The target is an HPr domain-containing protein from Collinsella, possibly just one domain of it.

Target sequence: MITISHVILSPQGLHARPIAQLCRCALDHASAIAVATRGNEADARDMVALMGLDARAGDELIITVEGPDEEPCAAAVRELCATAL

Starting nanobody, numbered sequentially rather than by an antibody scheme: EVQLVESGGGTVQPGGSLRLSCEVSGTGFSIDLMGWDRQAPGKQRELVATIDTGGYPYYADSVKGRFAISRDKDKNTVYLEMNNLKPEDTAVYYCDVHYEDTRTGIDGQSWGQGTQVTVSS

In silico complex, binder last:
Amino acid sequence: MITISHVILSPQGLHARPIAQLCRCALDHASAIAVATRGNEADARDMVALMGLDARAGDELIITVEGPDEEPCAAAVRELCATAL
Amino acid sequence: EVQLVESGGGTVQPGGSLRLSCEVSGTGFSIDLMGWDRQAPGKQRELVATIDTGGYPYYADSVKGRFAISRDKDKNTVYLEMNNLKPEDTAVYYCDVHYEDTRTGIDGQSWGQGTQVTVSS
Repeated sequence: MITISHVILSPQGLHARPIAQLCRCALDHASAIAVATRGNEADARDMVALMGLDARAGDELIITVEGPDEEPCAAAVRELCATAL
Repeated sequence: EVQLVESGGGTVQPGGSLRLSCEVSGTGFSIDLMGWDRQAPGKQRELVATIDTGGYPYYADSVKGRFAISRDKDKNTVYLEMNNLKPEDTAVYYCDVHYEDTRTGIDGQSWGQGTQVTVSS
């Protein structure tokens, strides 16, 4: 299990485009990705649930990655956070 | 600029079916997501279904198994097949497109004018 902490820098927050990128990442890997903020959690394969988190600039995301390919999966998630969030 | 043309709304009985369509046209953008939101009277707008560039569909729990989203692979047209309609599906349905401006790389979003779907006995 790999845990990533990221504070959202994008003024648009966790909006549709980075959500779509995160969903694609989740679908392309065997690992499970969970995104949590402010006491709520969503599976990254569920775009509707991710949008429902309503995460905004300044919110901390706790992202957990667990599975057989968790190292490359977590690397992709970190890159997404750095470039889109 | 992005242009949206919606069609297919109407009034049906419970258990009925409707098919919505939305044609997305214009130049200077790359589409990330095409889908449908809805807004019932007195309620917040909610995402109903969306489809990504690879054709993978995503649904709200309230419509899974009853609605089917698809896209025409040769053009920027998205469809929503709504089956086994219920009174709680009554809402204005908006075509919802997320895109990237190809000149600037900046994210954009456009909604259609909306089409009324009414499910009543």

All structures and binding changes here are computed predictions, unconfirmed by measurement.

Trial 1 makes two replacements in the binder, Asp32→Tyr in CDR1 and Tyr56→Trp in CDR2. Asp32 forms a salt bridge with the target's Arg17, and Tyr56 rests against its Leu27. Is the predicted effect on binding a gain, a loss or neutral?

Result: A predicted gain, making this variant the incumbent, the design to beat. Tyr32 lies against Arg17 and Trp56 against the target's Arg24. The binder's Tyr58 gains a hydrogen bond to the backbone of the target's Met47, while Leu33 and Thr50 draw back from that methionine. Aromatic rings often suit arginine, but neither replacement can be credited alone.

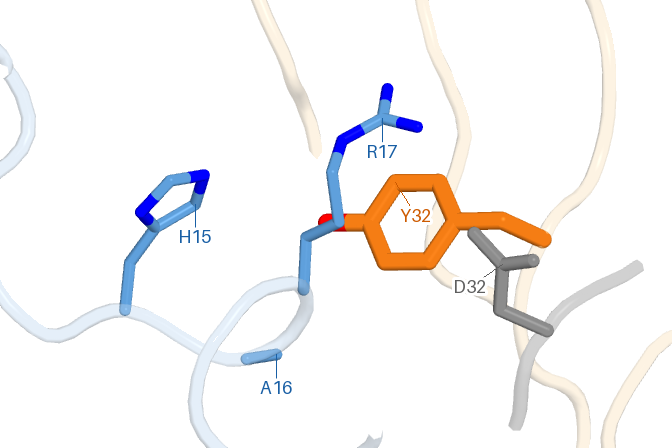
Asp32→Tyr, with the old side chain gray, the new one orange and the target's His15, Ala16 and Arg17 blue. These views use one predicted model apiece and draw its polar contacts as dashes; the text counts only contacts that most of the models share.

Trial 2 combines Tyr58→Arg in CDR2 with Ile106→Glu in CDR3. Tyr58 contacts the target's Cys23 and Met47, while Ile106 only grazes its Gln12. Could you tell me whether modelled affinity rises or falls relative to the incumbent?

Result: Modelled affinity falls sharply, and no reliable complex emerges. Burying a charge against Cys23 and Met47 is probably costly, though Glu106 may share the blame.

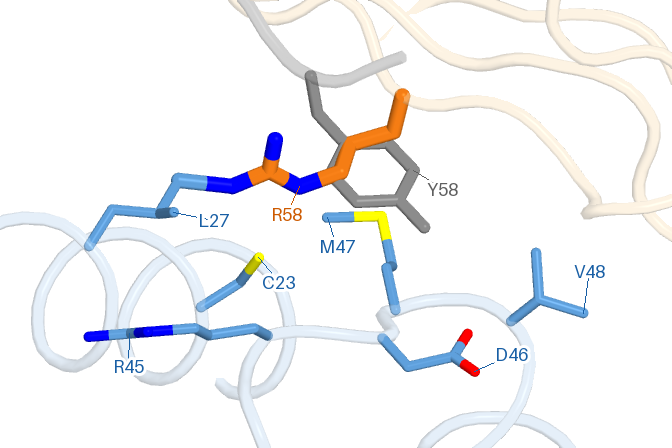
Tyr58→Arg near the target's Cys23, Asp46 and Met47.

Trial 3 tries Asp107→Asn in CDR3. Asp107 forms a salt bridge with the target's Arg17, leans on and hydrogen-bonds to its His15, and makes a backbone hydrogen bond with its Gln12. True or false: the replacement boosts predicted affinity?

Result: False; predicted affinity drops steeply, and the binder cannot be placed with confidence. Asparagine keeps aspartate's size but lacks its charge, which suggests that the salt bridge matters.

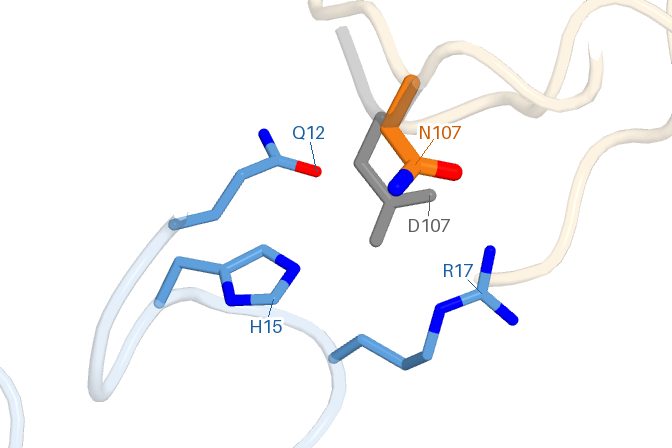
Asp107→Asn laid onto the earlier pose, beside the target's Gln12, His15 and Arg17.

Trial 4 makes Tyr58→Asp, changing the ring that meets the target's Cys23 and Met47. Would you label the predicted effect gain, loss or neutral?

Result: A large predicted loss, with the binding mode uncertain. Aspartate likely covers this nonpolar patch poorly, and the target's nearby Asp46 may repel it.

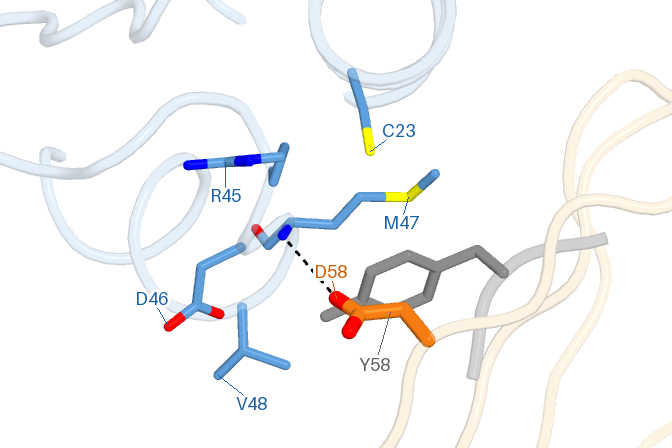
Tyr58→Asp near the target's Cys23, Asp46 and Met47.

Trial 5 pairs Thr50→Trp in CDR2 with Glu100→Gln in CDR3. Thr50 brushes the target's Met47, and Glu100 forms a salt bridge with its Arg17. Is the variant expected to gain or lose affinity?

Result: It is expected to lose a great deal, and no dependable complex appears. Tryptophan may crowd Met47 and glutamine cannot form a salt bridge, but this trial cannot separate the two effects.

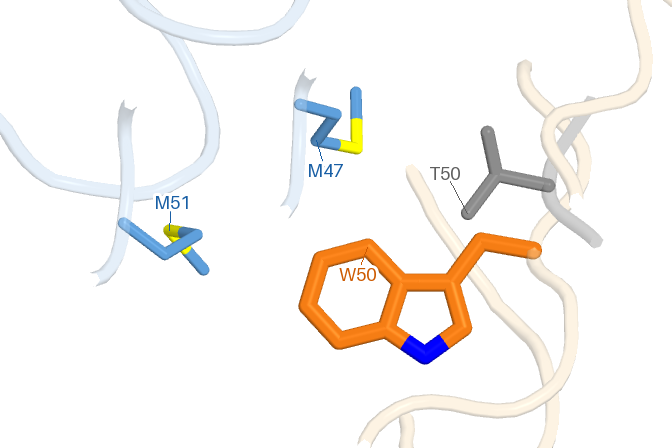
Thr50→Trp beside the target's Met47 and Met51.

Trial 6 tries Tyr58→Phe. The tyrosine touches the target's Cys23 and Met47 and hydrogen-bonds to the Met47 backbone. True or false: this raises computed affinity?

Result: False; computed affinity goes down, though less than with aspartate. Phe58 still meets Met47 but loses the hydrogen bond and the Cys23 contact. Both the ring and its hydroxyl appear to contribute.

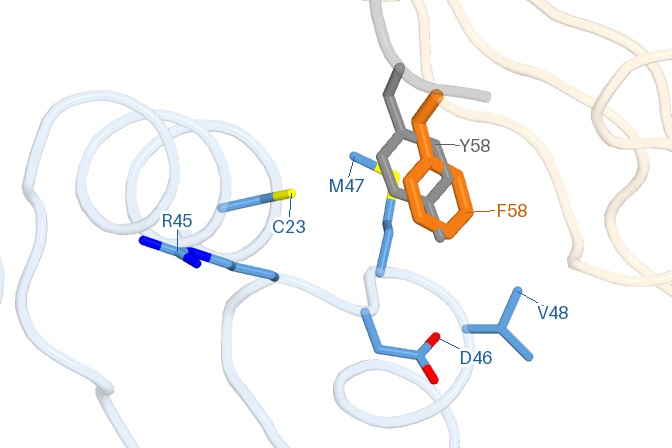
Tyr58→Phe near the target's Cys23 and Met47.

Trial 7 makes Asp107→Tyr, replacing the binder's link to the target's Gln12, His15 and Arg17. Gain, loss or neutral for predicted binding?

Result: A large predicted loss, without a credible placement. A ring can lie against arginine, but here that apparently cannot substitute for a compact negative charge.

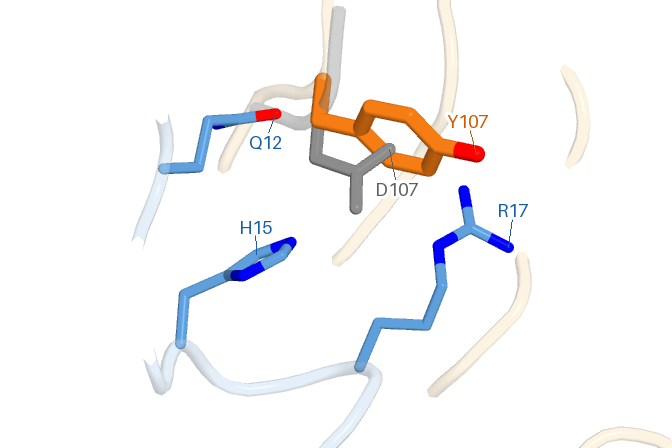
Asp107→Tyr laid onto the earlier pose, beside the target's Gln12, His15 and Arg17.

Trial 8 combines Tyr58→Leu and Asp107→Ser. Tyr58 sits against the target's Cys23 and Met47, and Asp107 engages its Gln12, His15 and Arg17. Which way does modelled affinity move?

Result: Modelled affinity moves far down, and the arrangement is unresolved. Leucine lacks the ring and hydroxyl, and serine lacks the charge, so either could be responsible.

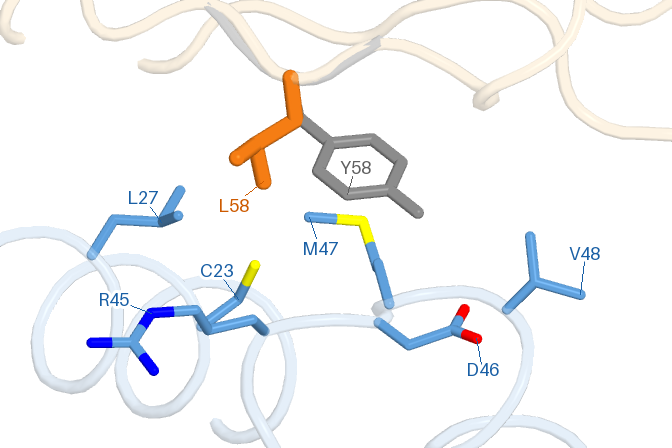
Tyr58→Leu laid onto the earlier pose, near the target's Cys23, Leu27 and Met47.

Trial 9 takes Glu100→Gln alone, at the glutamate that pairs with the target's Arg17. True or false: predicted affinity improves?

Result: False; predicted affinity declines, and the binder's position is uncertain. Arg17 seems to favor having both acidic partners. The loss is smaller than in trial 5, implying that Thr50→Trp did additional harm there.

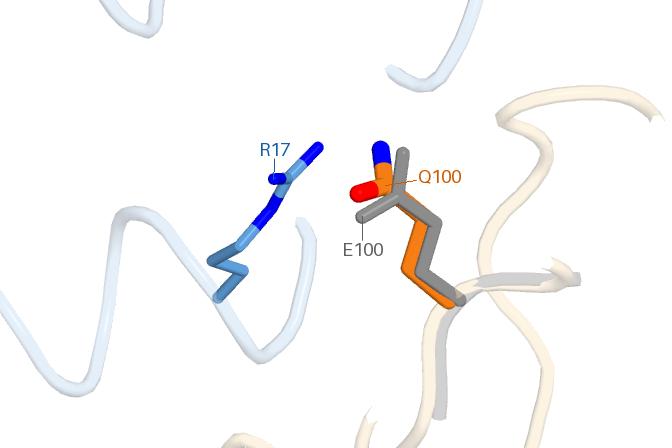
Glu100→Gln beside the target's Arg17.

Trial 10 makes His98→Trp and Ile106→Leu, both in CDR3. His98 rests on the target's Ala16, and Ile106 skims its Gln12. Is the computed change a gain, a loss or neutral?

Result: A computed gain, and both replacements enter the incumbent. Trp98 still meets Ala16, and Leu106 remains at the fringe of Gln12. A broader ring may bury the alanine better, but the contacts are essentially unchanged and neither replacement is isolated.

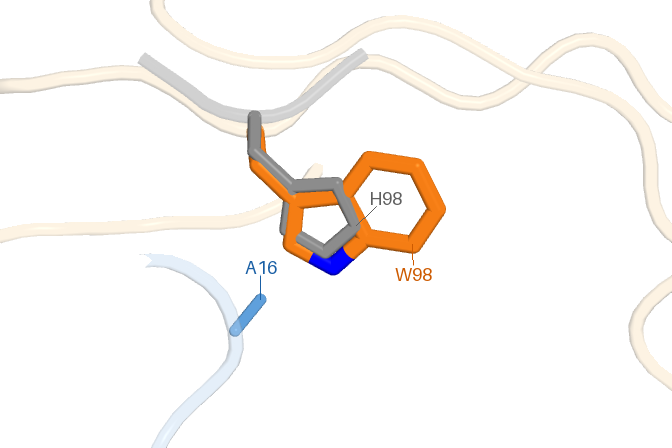
His98→Trp beside the target's Ala16.

Trial 11 tries Asp107→Leu, where aspartate bonds with the target's Gln12, His15 and Arg17. Can you say whether affinity is predicted to rise or fall?

Result: It is predicted to fall heavily, with no trustworthy complex. Leucine's side chain offers neither charge nor hydrogen bonds, probably leaving this polar site poorly satisfied.

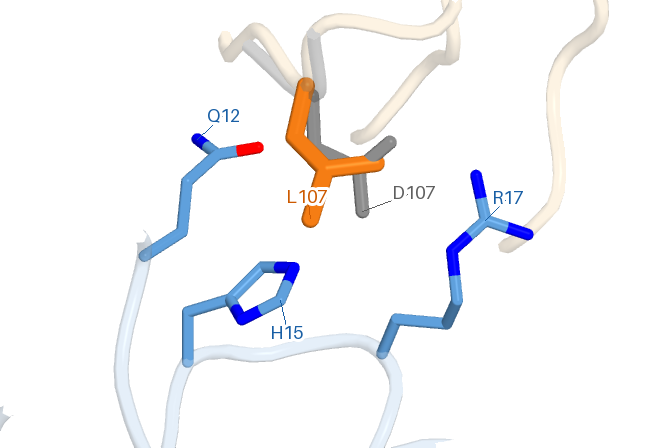
Asp107→Leu laid onto the earlier pose, beside the target's Gln12, His15 and Arg17.

Trial 12 makes Trp56→Tyr, restoring the starting residue. The tryptophan lies against the target's Arg24. True or false: this boosts modelled affinity?

Result: True, modelled affinity goes up, and Tyr56 joins the incumbent. It returns to the target's Leu27. The binder's Leu33 moves from the target's Ala20 back to Met47, Glu100 settles against Arg17, and Tyr58 loses contact with Asp46. The smaller ring may seat the interface better. Trial 1's gain therefore probably came from Tyr32, although the background has since changed.

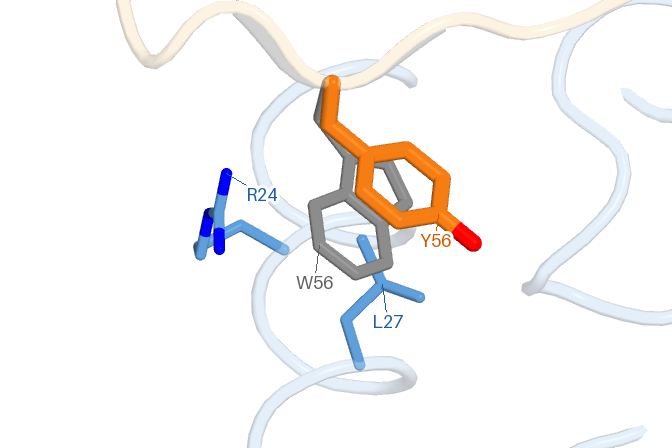
Trp56→Tyr near the target's Arg24 and Leu27, with the old binder laid onto the new pose.

Trial 13 applies Tyr58→Leu and Asp107→Ser to this incumbent, where Tyr58 contacts the target's Cys23 and Met47, and Asp107 its His15 and Arg17. Is the predicted effect gain, loss or neutral?

Result: A large predicted loss. The binder shifts, carrying Leu58 over to the target's Arg24, Leu27 and Asp28. Ser107 hydrogen-bonds to His15 and the Arg17 backbone, but the salt bridge is gone. The binder's Leu33 and Leu47 also leave the target's Met47 and Val48, respectively. The new contacts apparently fail to compensate.

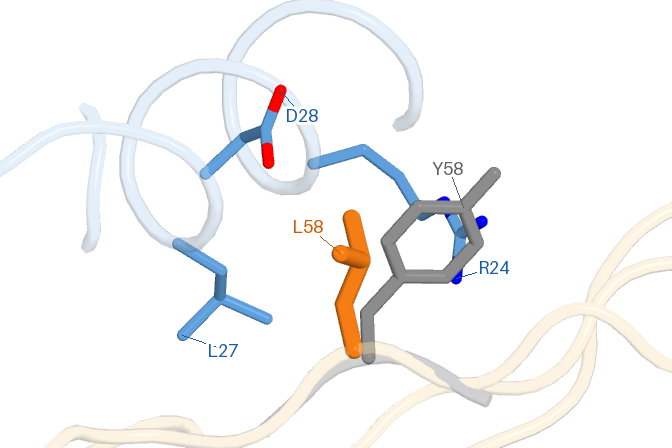
Tyr58→Leu near the target's Arg24, Leu27 and Asp28, with the old binder laid onto the new pose.

Trial 14 tries Tyr32→Glu. The tyrosine covers the target's Ala16 and Arg17. Should we expect the variant to gain or lose affinity?

Result: The prediction is a steep loss, with no convincing placement. Arg17 already has the binder's Glu100 and Asp107, so a covering ring probably serves better than another acid, consistent with trial 1.

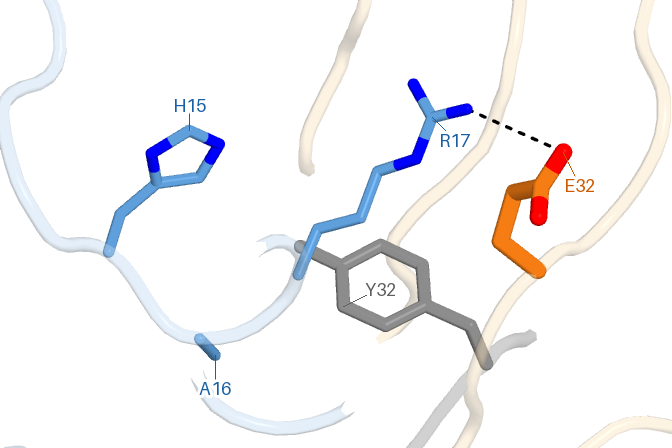
Tyr32→Glu beside the target's His15, Ala16 and Arg17.

Trial 15 makes Thr50→Pro, where threonine now rests against the target's Met47. True or false: computed affinity increases?

Result: True, computed affinity rises, and the incumbent takes Pro50. It touches the target's Val48 as well as Met47. A compact nonpolar ring plausibly fits this greasy spot better than threonine's hydroxyl or tryptophan's bulk.

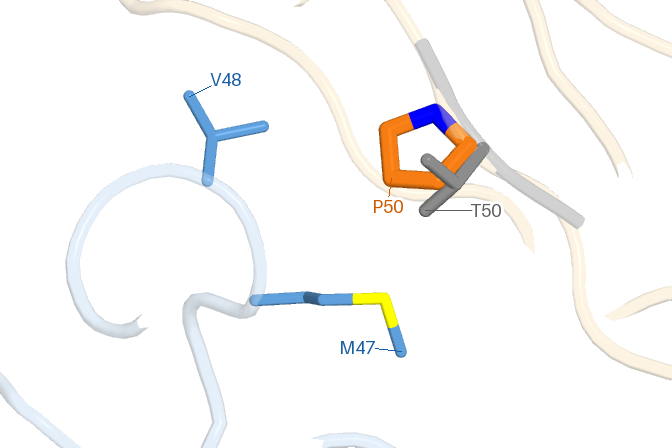
Thr50→Pro beside the target's Met47 and Val48.

Trial 16 combines Leu33→Phe in CDR1 with Trp98→Tyr. Leu33 contacts the target's Met47, and Trp98 its Ala16. Gain, loss or neutral, as modelled?

Result: A large modelled loss. Phe33 reaches the target's Ala16, Met47 and Met51, Tyr98 keeps Ala16, and the binder's Tyr58 picks up the target's Asp46. These contacts do not explain the drop, and either replacement could cause it.

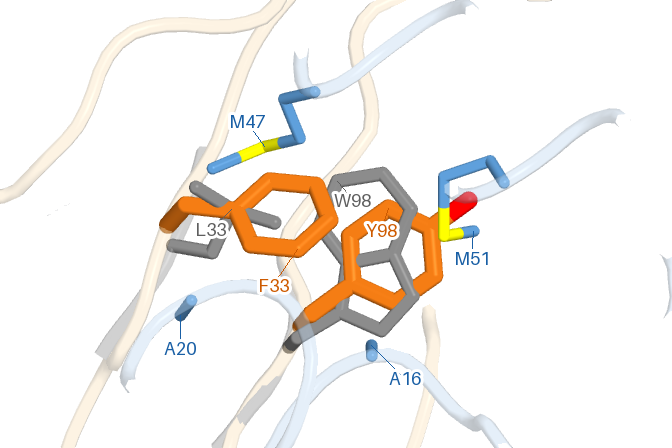
Leu33→Phe and Trp98→Tyr near the target's Ala16, Ala20, Met47 and Met51.

Trial 17 pairs Leu33→Pro with Glu100→Arg. Leu33 leans on the target's Met47, while Glu100 lies along its Arg17 in a salt bridge. Does predicted affinity climb or drop against the incumbent?

Result: Predicted affinity drops sharply, leaving the complex in doubt. Arg100 would likely repel Arg17, and proline may distort the backbone, but their shares are unknown.

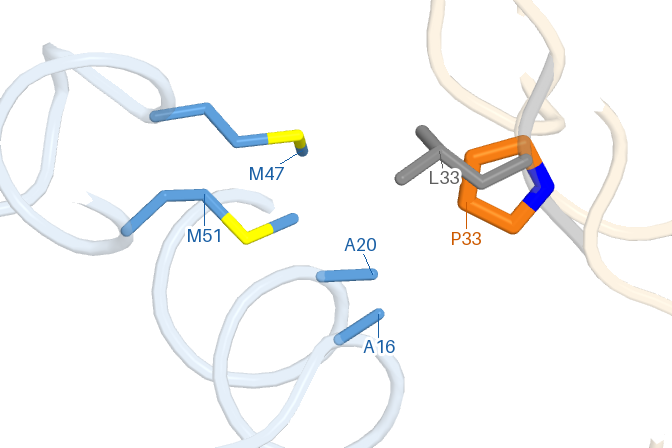
Leu33→Pro laid onto the earlier pose, near the target's Ala16, Ala20, Met47 and Met51.

Trial 18 tries Leu33→Ile, at the leucine touching the target's Met47. True or false: this strengthens predicted binding?

Result: False; predicted binding weakens, even though Ile33 keeps Met47 and adds the target's Ala16 and Ala20. Branching closer to the backbone may fit less well, but the contacts give no clear reason.

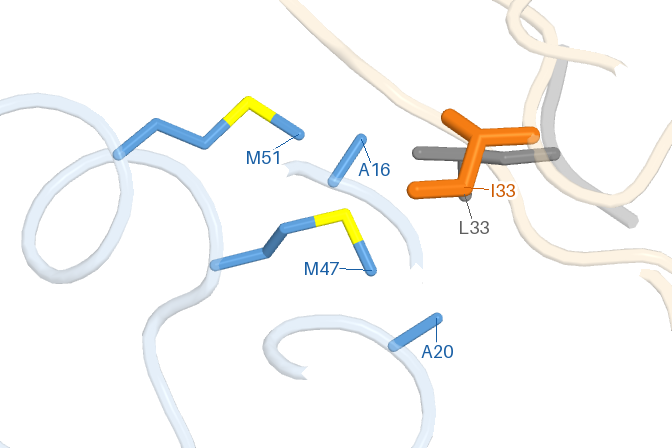
Leu33→Ile near the target's Ala16, Ala20 and Met47.

Trial 19 makes Asp52→Tyr in CDR2, where aspartate forms a salt bridge with the target's Arg24. Is the computed effect a gain, a loss or neutral?

Result: A large computed loss. Tyr52 hydrogen-bonds to the target's backbone at Ala20 and Arg24 and touches Ala20 and Met47, yet this seemingly cannot repay the lost charge pair.

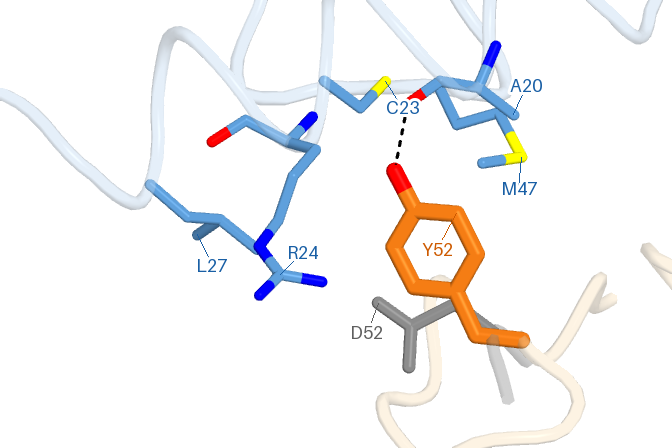
Asp52→Tyr near the target's Ala20, Arg24 and Met47.

The best design overall is the incumbent from trial 15, carrying Asp32→Tyr, Thr50→Pro, His98→Trp and Ile106→Leu. Its interface is confidently modelled, and it is predicted to bind far better than the start.

Final sequence: EVQLVESGGGTVQPGGSLRLSCEVSGTGFSIYLMGWDRQAPGKQRELVAPIDTGGYPYYADSVKGRFAISRDKDKNTVYLEMNNLKPEDTAVYYCDVWYEDTRTGLDGQSWGQGTQVTVSS

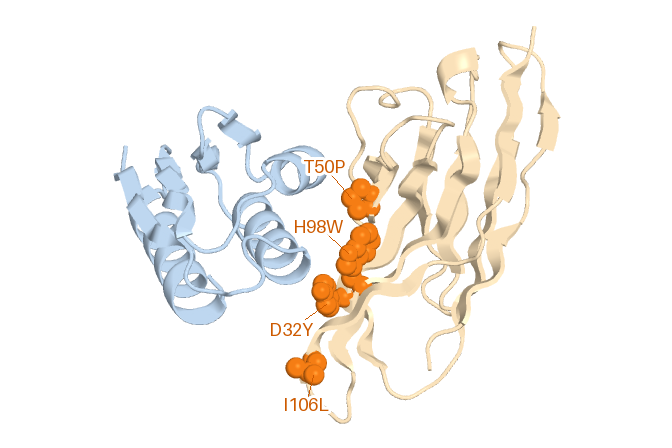
The whole final complex, with the target pale blue, the binder pale orange and side chains that differ from the start as orange spheres.

The predictions favor acids facing the target's arginines: the binder's Glu100 and Asp107 at Arg17, and Asp52 at Arg24. They favor a ring at binder position 32 over the target's Ala16 and Arg17, with Trp98 also covering Ala16, although its benefit was never separated from that of Leu106.

Across the target's nonpolar patch of Cys23, Leu27, Met47 and Val48, they favor leucine at binder position 33, compact proline at 50, and tyrosines at 56 and 58. The framework's Leu47 also covers the target's Val48 and Met51, but was never varied.

The changes to avoid, by these predictions, are removing any of those three acids, placing an acid at 32 or 58, dropping the hydroxyl of Tyr58, and putting tryptophan at 50 or 56. Extra contacts alone are a poor guide, since matching charge and shape appears to matter more.